Minibinder against the anti-sigma F factor of Clostridium botulinum: replacements at the interface

The surface that the binder covers is a mostly hydrophobic patch on the anti-sigma F factor from Clostridium botulinum. A long helix runs through its middle, a strand lies along one side, and a short helix and loop close the other end. Acidic side chains are scattered around the patch, so a binder meets both greasy ground and negative charge. The binder is a 63-residue minibinder that lays two helices and a strand across this surface.

Everything here is computed: the structures are predicted, and the verdicts on binding come from scores of those predicted interfaces, not from measurements.

Target sequence: MYENKMNLEFVSKSQNEAFARVAVAAFIAQLDPTIDEISDVKTAVSEAVTNSIIHGYENKEDGIIKIEVEICDGEVTIEITDNGKGIEDIPKVMEPLYTSRPDLERSGMGFTVMETFMDGLLVESEKEKGTRVRMKKKFNILS

Starting binder sequence: MSIREKIAKILRIIIFKLILAKMEVEEDEEKKKKKGYLIIKFNFTKEEKKVMKILLLLYFYLT

This is the structural model for those sequences.
């Protein structure tokens, strides 16, 4: 049974999004993932961190974002937690007609990207308390 | 509006309708009943995710 775990924490500055996705990718490299598998994880982590920065903390740069990555028998679980404003209205955030607001267009796609590029997505949110995103991906360990 | 922009708009609508059809929103009773607490899950099959990924990549290419 192979297990490993890492945690990282950083402030909600936009520069830290690139650091976060690279750090997670570097940690997962121990599973010898394919280029596509790494790319999918990096894309999903980028969307989750961007959601916390832009929507959780509203581009304030003093919010805390925590990432926990756990490996268990070739399955990676990634949890990204913020203490921002949380999700108020799911239909509003996901509604296509809301795309007339360019500042909201990308964020409406974030959960879709996470769900599509990973094997599973669970989102927990409490208004004024923050959001936790849990993503899972099973890696091919044939080498 | 260009043809490219029209196609992108149609794709966005299709993508959102598909994701909404597979989205489940529930309140977690174990975390206490509180106003504003949400759990969001999705019920895509592996094949549906493959199709959705193609649609997303095309949408990003057009925008």
């Amino acid at each position: 049974m192979y297990e490993n775990k890492m945690n990282l924490e950083f402030v909600s500055k936009s520069q830290n999004e690139a650091f976060a996705r690279v750090a997670v990718a570097a940690f997962i490299a121990q599973l010898d993932p394919t280029i596509d598998e790494i790319s999918d994880v990096k894309t999903a982590v980028s969307e989750a961190v961007t959601n916390s920065i832009i929507h959780g903390y509203e581009n304030k740069e003093d919010g805390i974002i925590k990432i926990e990555v756990e490996i268990c028998d070739g399955e990676v679980t990634i949890e990204i937690t913020d203490n921002g404003k949380g999700i108020e209205d799911i239909p509003k955030v996901m509604e296509p007609l809301y795309t007339s607001r360019p500042d909201l267009e990308r964020s409406g796609m974030g959960f879709t990207v996470m769900e599509t590029f990973m094997d599973g997505l669970l989102v927990e949110s409490e208004k004024e308390k923050g959001t936790r995103v849990r993503m899972k991906k099973k890696f091919n360990i044939l080498s | 509006m260009s043809i490219r922009e029209k196609i992108a708009k149609i794709l966005r609508i299709i993508i959102f309708k598909l994701i909404l059809a597979k989205m489940e929103v529930e309140e977690d009773e174990e975390k206490k009943k509180k106003k504003g607490y949400l759990i969001i899950k999705f019920n895509f099959t592996k094949e549906e995710k493959k199709v959705m990924k193609i649609l997303l990549l095309l949408y990003f290419y057009l925008t």

On the target, the central helix supplies Glu105, Met109, Thr112, Glu115 and Thr116, the strand runs from Asp119 to Glu126, and Ile90, Val93 and Met94 belong to the neighboring helix. In the starting model, the binder's first helix (Arg12, Ile15, Phe16, Ile19) lies near Met94 and Met109. Its second strand (Tyr37 to Phe42) pairs with the target's strand, and its second helix (Lys49 to Phe60) runs along the central helix. Each trial below is compared with the baseline, the best design so far.

Trial 1. The replacement is lysine in place of Arg12, in the binder's first helix. Predicted affinity stays about level, and the baseline is kept. Arg12 packs against the target's Glu105 and Met109 and forms a salt bridge with Glu105. Lys12 keeps the positive charge but touches Pro96 instead. The salt bridge probably contributes little here, since losing it costs almost nothing.

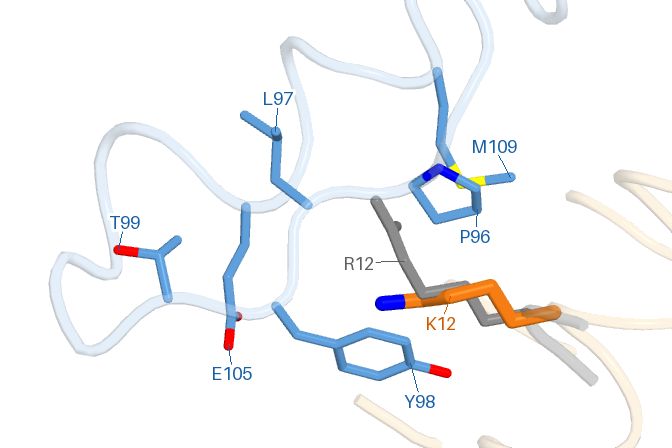
Lysine in place of Arg12, near the target's Pro96, Glu105 and Met109, with the old side chain gray, the new one orange and the target's residues blue. These views use one predicted model apiece and draw its polar contacts as dashes; the text counts only contacts that most of the models share.

Trial 2. Two replacements come together: glutamate in place of Arg12, and arginine in place of Tyr37 in the second strand. By the score the pair is neither superior nor inferior to the baseline, which stays. Glu12 has no steady contact with the target, so the salt bridge to Glu105 is gone. At the other site, Tyr37's hydrogen bond to the target's Glu124 gives way to a salt bridge from Arg37. One change may offset the other, but the pair can't show that.

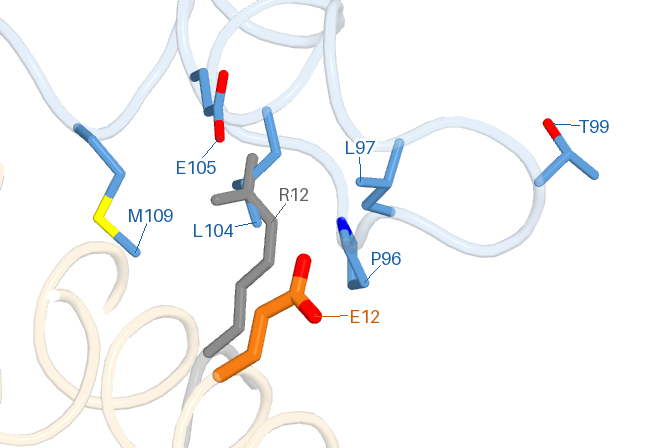
Glutamate in place of Arg12, near the target's Glu105 and Met109.

Trial 3. Lysine in place of Phe16, in the first helix, is predicted to boost binding, and it is carried forward into the baseline. Phe16 packs on the target's Met94, Pro96 and Met109. Lys16 gives up both methionines, keeps Pro96 and gains a salt bridge with Glu95. That opposite-charge pairing may account for part of the gain.

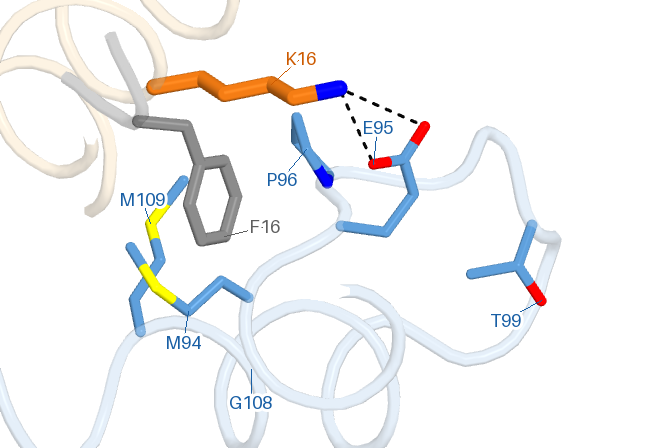
Lysine in place of Phe16, near the target's Met94, Glu95, Pro96 and Met109.

Trial 4. Here the replacement is arginine in place of Lys49, in the second helix. It is expected neither to help nor to hurt, and the baseline is unchanged. Lys49 makes a salt bridge with the target's Glu115 and a hydrogen bond to the backbone of Asp119. Arg49 loses that hydrogen bond but keeps the salt bridge, and it touches Thr116 and Asp119 as well as Glu115. The shared positive charge likely explains why the two are so close.

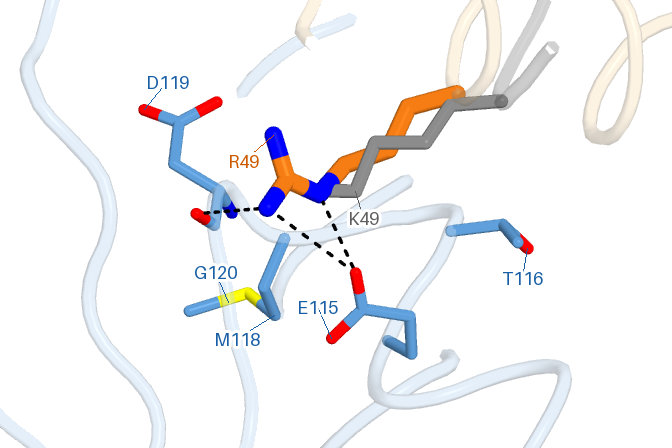
Arginine in place of Lys49, near the target's Glu115, Thr116 and Asp119.

Trial 5. Leucine in place of Phe42, at the end of the second strand, is far inferior by the score, so the baseline stands. Phe42 reaches four target residues: Phe111, Thr112, Glu115 and Leu121. Leu42 is left with Glu115 alone. A smaller side chain without an aromatic ring probably fills this part of the surface poorly.

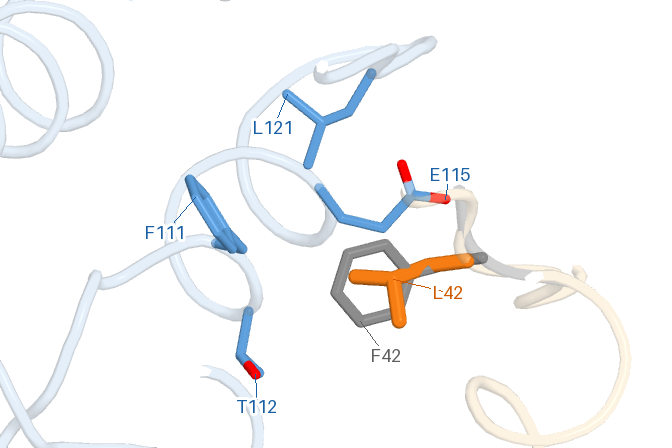
Leucine in place of Phe42, near the target's Phe111, Thr112, Glu115 and Leu121.

Trial 6. With arginine in place of Leu38, in the second strand, predicted affinity decreases plainly, and the baseline is kept. Leu38 packs on the target's Ile87 and Ser125, and its backbone pairs with that of Ser125. Arg38 keeps the backbone pairing but trades the side-chain contacts for one with Ile90. A charged group is probably a poor match for a spot lined by isoleucines.

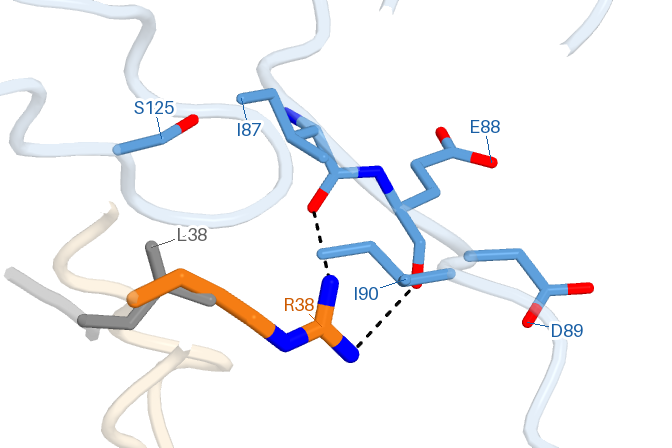
Arginine in place of Leu38, near the target's Ile87, Ile90 and Ser125.

Trial 7. Methionine replaces Phe44, in the loop after the second strand. The design is superior by the score and becomes the new baseline. Both side chains pack on the target's Glu115, but with Met44 the binder's backbone at this position also forms a hydrogen bond to Glu115. That added bond may be behind the improvement, although contacts between Leu38 and Ser125 and between Leu57 and Phe117 disappear from the model.

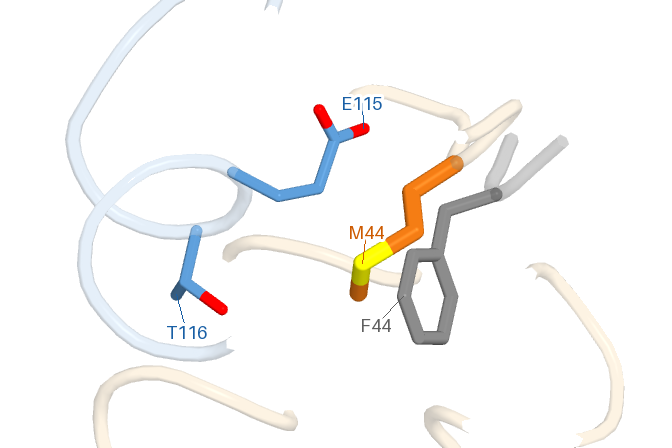
Methionine in place of Phe44, near the target's Glu115 and Thr116.

Trial 8. The pair from trial 2, glutamate in place of Arg12 and arginine in place of Tyr37, is tried on the newer baseline. Again there is no real change in predicted affinity, and the baseline remains. Arg12 starts with a salt bridge to the target's Glu105 and a contact with Leu97; Glu12 instead sits close to Glu105 with the same negative charge. Arg37 once more exchanges Tyr37's hydrogen bond to Glu124 for a salt bridge. A loss at one end and a gain at the other could be cancelling out.

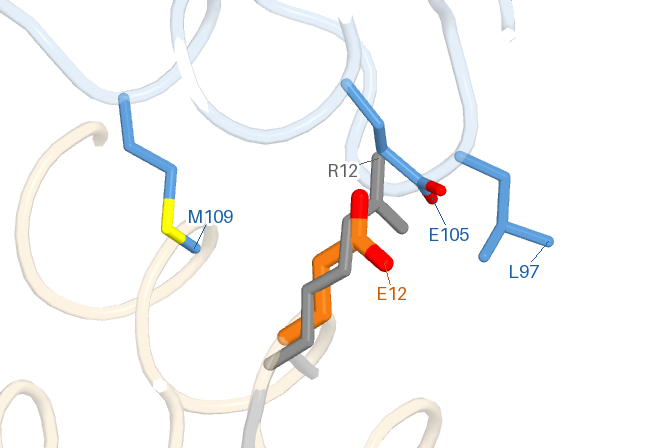
Glutamate in place of Arg12 on the newer baseline, near the target's Leu97, Glu105 and Met109.

Trial 9. Valine in place of Ile40, in the middle of the second strand, is predicted to diminish binding strongly. The baseline does not move. Ile40 packs on the target's Val93 and Val123, while its backbone pairs with Val123. Val40 keeps everything at Val123 but no longer touches Val93. The shorter side chain probably leaves the hydrophobic contact underfilled, a large predicted penalty for one missing carbon.

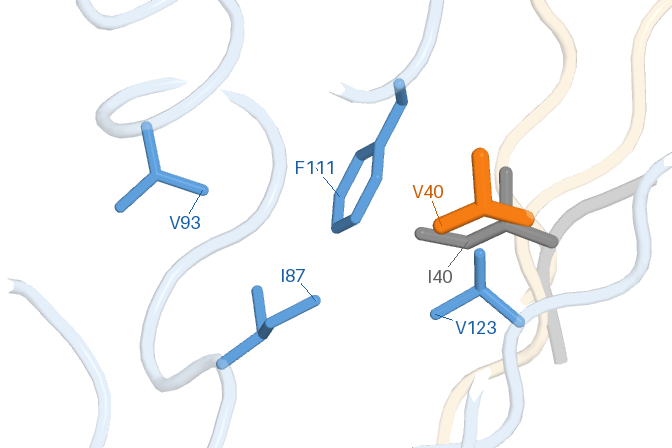
Valine in place of Ile40, near the target's Val93, Phe111 and Val123.

Trial 10. Two replacements in the second helix are made at once: methionine in place of Lys49 and tyrosine in place of Lys53. The pair is far inferior by the score, and the baseline is retained. Lys49 forms a salt bridge with the target's Glu115 and hydrogen bonds to the backbone of Glu115, Met118 and Asp119, while Lys53 forms a salt bridge with Asp40. The model of the variant is too uncertain for its new contacts to be read. Removing two positive charges from an acidic area is a likely cause, but the share of each is unknown.

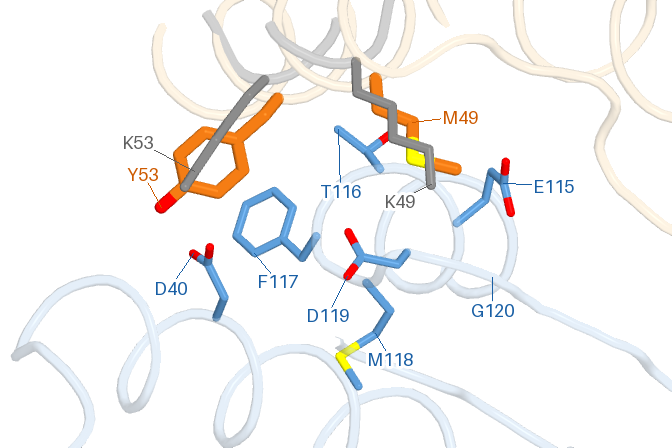
Methionine in place of Lys49 and tyrosine in place of Lys53, laid onto the earlier design's pose, near the target's Asp40, Glu115, Phe117 and Asp119.

Trial 11. This trial combines arginine in place of Ile19, in the first helix, with alanine in place of Leu38, in the second strand. Together they are expected to hurt badly, and the baseline stays. Arg19 still packs on the target's Thr112, as Ile19 does. Ala38 retains the backbone pairing with Ser125 but loses Ile87 and Ile90. The small alanine side chain probably leaves those isoleucines uncovered, though the arginine may be just as much to blame.

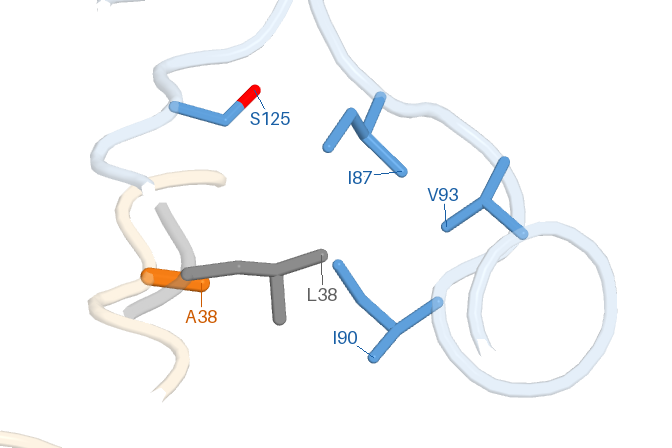
Alanine in place of Leu38, near the target's Ile87, Ile90 and Ser125.

Trial 12. Aspartate in place of Phe42 is predicted to diminish binding, and the baseline is kept. Phe42 packs on the target's Phe111, Glu115 and Leu121. Asp42 keeps only Glu115, where its backbone forms a hydrogen bond but its side chain brings a second negative charge close by. The whole binder also shifts in the model. Losing the aromatic ring and adding a like charge both plausibly count against it.

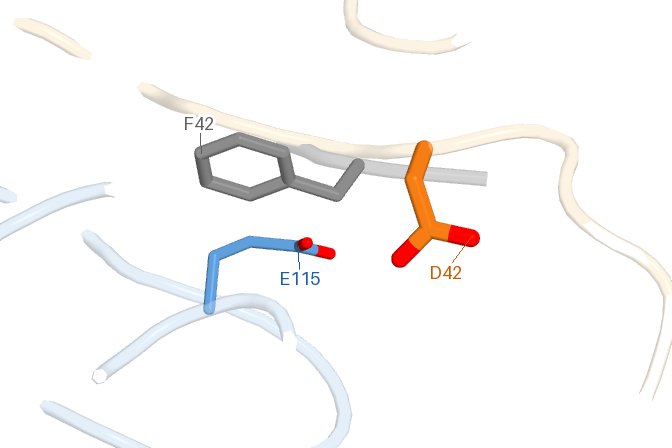
Aspartate in place of Phe42, with the old binder laid onto the new pose, near the target's Glu115.

Trial 13. Proline in place of Leu20, in the first helix, sends predicted affinity sharply down, so the baseline holds. Leu20 packs on the target's Met94, and Pro20 has no steady contact. Lys16 also loses its salt bridge with Glu95. Proline generally disrupts helices, so the damage may extend beyond its own side chain.

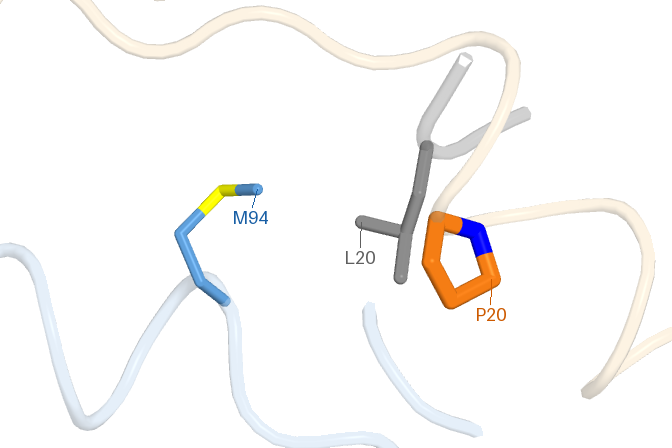
Proline in place of Leu20, near the target's Met94.

Trial 14. The replacement is phenylalanine in place of Met52, in the second helix. It is far inferior by the score and is not carried forward. Met52 packs on the target's Thr112 and Thr116, whereas Phe52 reaches only Thr116. The rigid ring perhaps fits less well than the flexible methionine, but one lost contact hardly explains so large a drop.

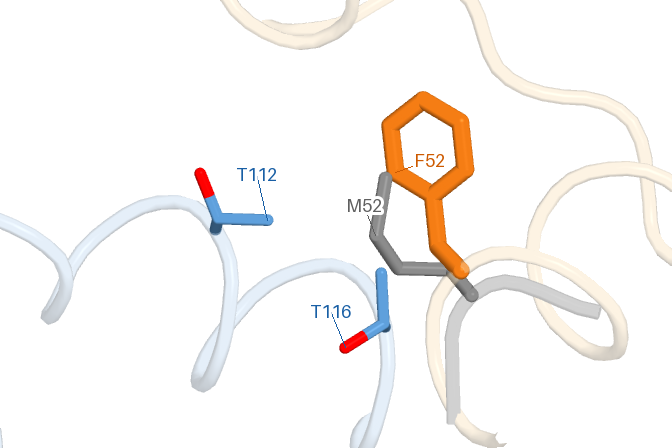
Phenylalanine in place of Met52, near the target's Thr112 and Thr116.

Trial 15. Arginine in place of Lys16 and leucine in place of Ile40 are made together. The predictions put the pair about even with the baseline, which is unchanged. Arg16 loses the salt bridge with the target's Glu95 and packs on Glu105 instead. Leu40 drops Val93 but gains Ile90 and Phe111, keeping Val123 and the backbone pairing there. Leucine is as large as isoleucine, which may be why the strand still fits.

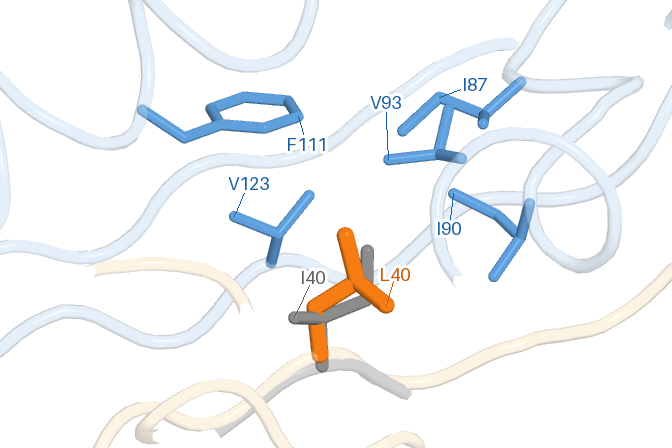
Leucine in place of Ile40, near the target's Ile90, Val93, Phe111 and Val123.

Trial 16. Leucine in place of Lys53 and lysine in place of Tyr59 both fall in the second helix. Binding is predicted to be much weaker, and the baseline stays. Lys53 has a salt bridge with the target's Asp40 and packs on Thr116 and Phe117; Leu53 retains only Phe117. Tyr59 packs on Met109, while Lys59 has at most a faint contact with Arg106, which is also positive. Both exchanges look unfavorable, and the trial can't separate them.

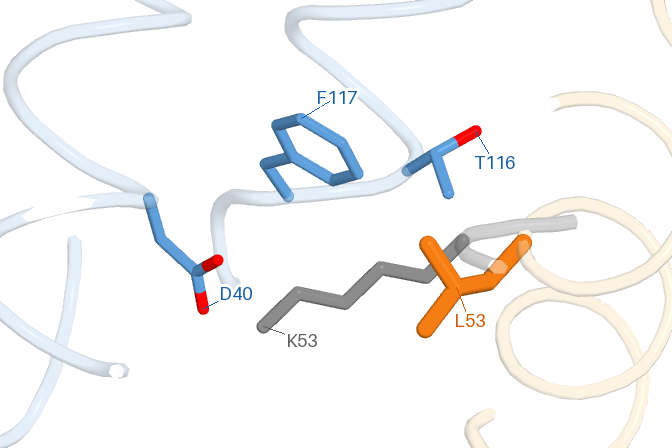
Leucine in place of Lys53, near the target's Asp40, Thr116 and Phe117.

Trial 17. Leucine goes in at two positions of the first helix, in place of Ile13 and of Lys16. The pair is superior by the score and is carried forward as the new baseline. Position 13 has no steady contact with the target before or after. Lys16 gives up its salt bridge with Glu95 and its contact with Pro96, and Leu16 packs on Met109 instead. A hydrophobic side chain suits that methionine, but the contacts alone don't explain the gain or show which leucine matters more.

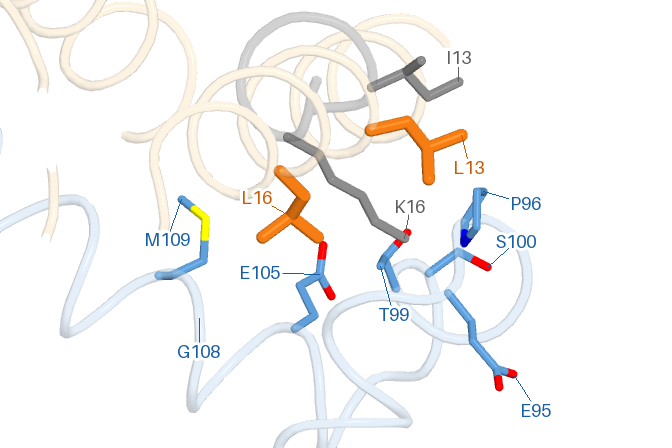
Leucine in place of Ile13 and of Lys16, near the target's Glu95, Pro96 and Met109.

Trial 18. Phenylalanine in place of Ile40 leaves predicted affinity about where it was, and the baseline is retained. Ile40 packs on the target's Ile90 and Val123. Phe40 holds both, keeps the backbone pairing with Val123, and adds Ile87 and Phe111. The site evidently accepts a larger hydrophobic side chain in the model, yet the extra contacts bring no predicted benefit.

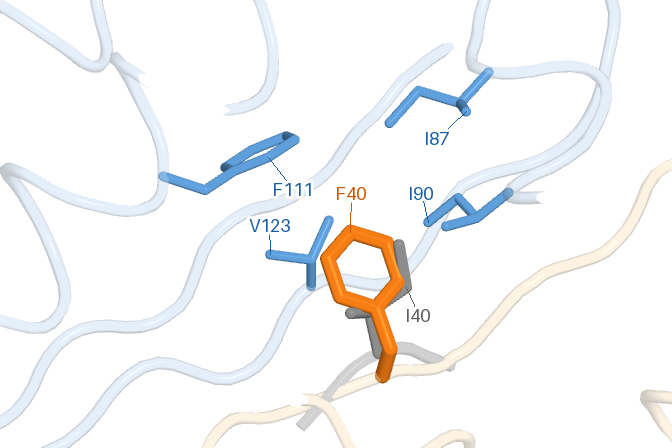
Phenylalanine in place of Ile40, near the target's Ile87, Ile90, Phe111 and Val123.

Trial 19. Leucine in place of Phe42, first seen in trial 5, is tried on the current baseline. It is again expected to hurt badly, and the baseline stands. Leu42 keeps the target's Phe111 and Glu115 this time but loses Leu121, and Lys49 no longer touches Thr116. The smaller, non-aromatic side chain is the likely reason, as before.

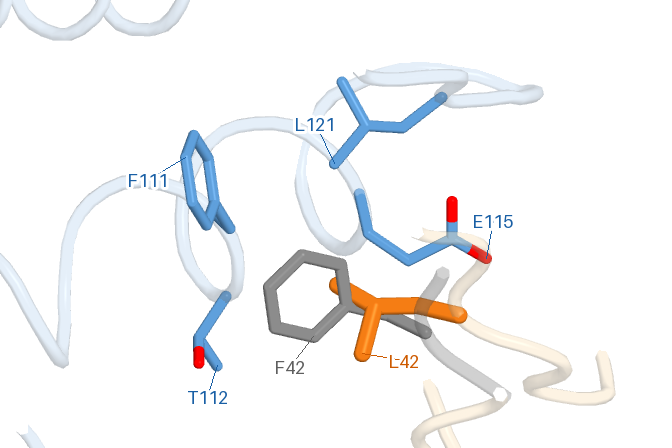
Leucine in place of Phe42 on the later baseline, near the target's Phe111, Glu115 and Leu121.

The best design overall is the baseline set in trial 17. It differs from the start by leucine at 13 and 16, in place of isoleucine and phenylalanine, and by methionine in place of Phe44. By the score it is far superior to the starting design, and its interface is modelled with confidence.

Final binder sequence: MSIREKIAKILRLIILKLILAKMEVEEDEEKKKKKGYLIIKFNMTKEEKKVMKILLLLYFYLT

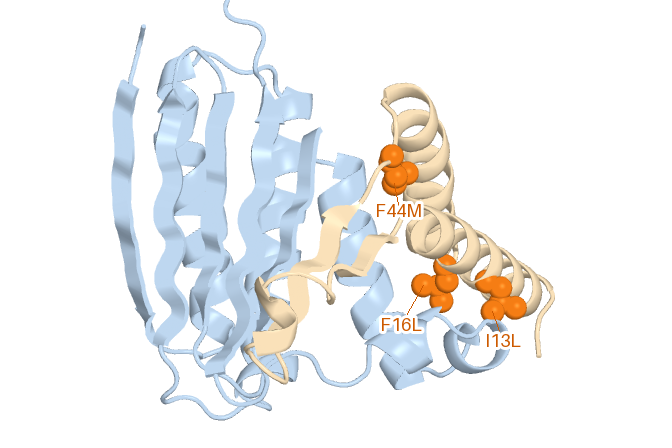
The whole final complex, with the target pale blue, the binder pale orange, and the side chains that differ from the start as orange spheres.

What this target wants from a binder, as far as the predictions go, is a well-filled hydrophobic core with positive charge placed beside its acidic residues. The strand carries much of the core. Position 42 favors phenylalanine, against the target's Phe111, Glu115 and Leu121; leucine and aspartate both fare worse. Position 40 favors a hydrophobic side chain at least as large as isoleucine: phenylalanine holds level, leucine does so alongside another change, and valine falls far behind. Position 38 favors leucine over arginine, and probably over alanine, which was tried only with a second replacement.

In the second helix, methionine at 52 is strongly favored over phenylalanine. Position 49, beside Glu115, accepts lysine or arginine. Lysine at 53, near Asp40, and tyrosine at 59, on Met109, look worth keeping, but the evidence comes from paired changes. Methionine at 44 is favored over phenylalanine.

The first helix is more forgiving in places. Position 12 tolerates lysine, and glutamate when Tyr37 is also changed. At position 16, lysine improves on phenylalanine, and leucine does better still when paired with leucine at 13, so a salt bridge to Glu95 is not essential. Position 20 should stay free of proline.

The things to avoid are trimming the hydrophobic side chains of the strand, placing negative charge next to Glu115, and stripping the lysines that face the target's acids. A count of contacts is also a poor guide by itself: some replacements gain contacts without any predicted benefit, and one of the improvements gives up a salt bridge.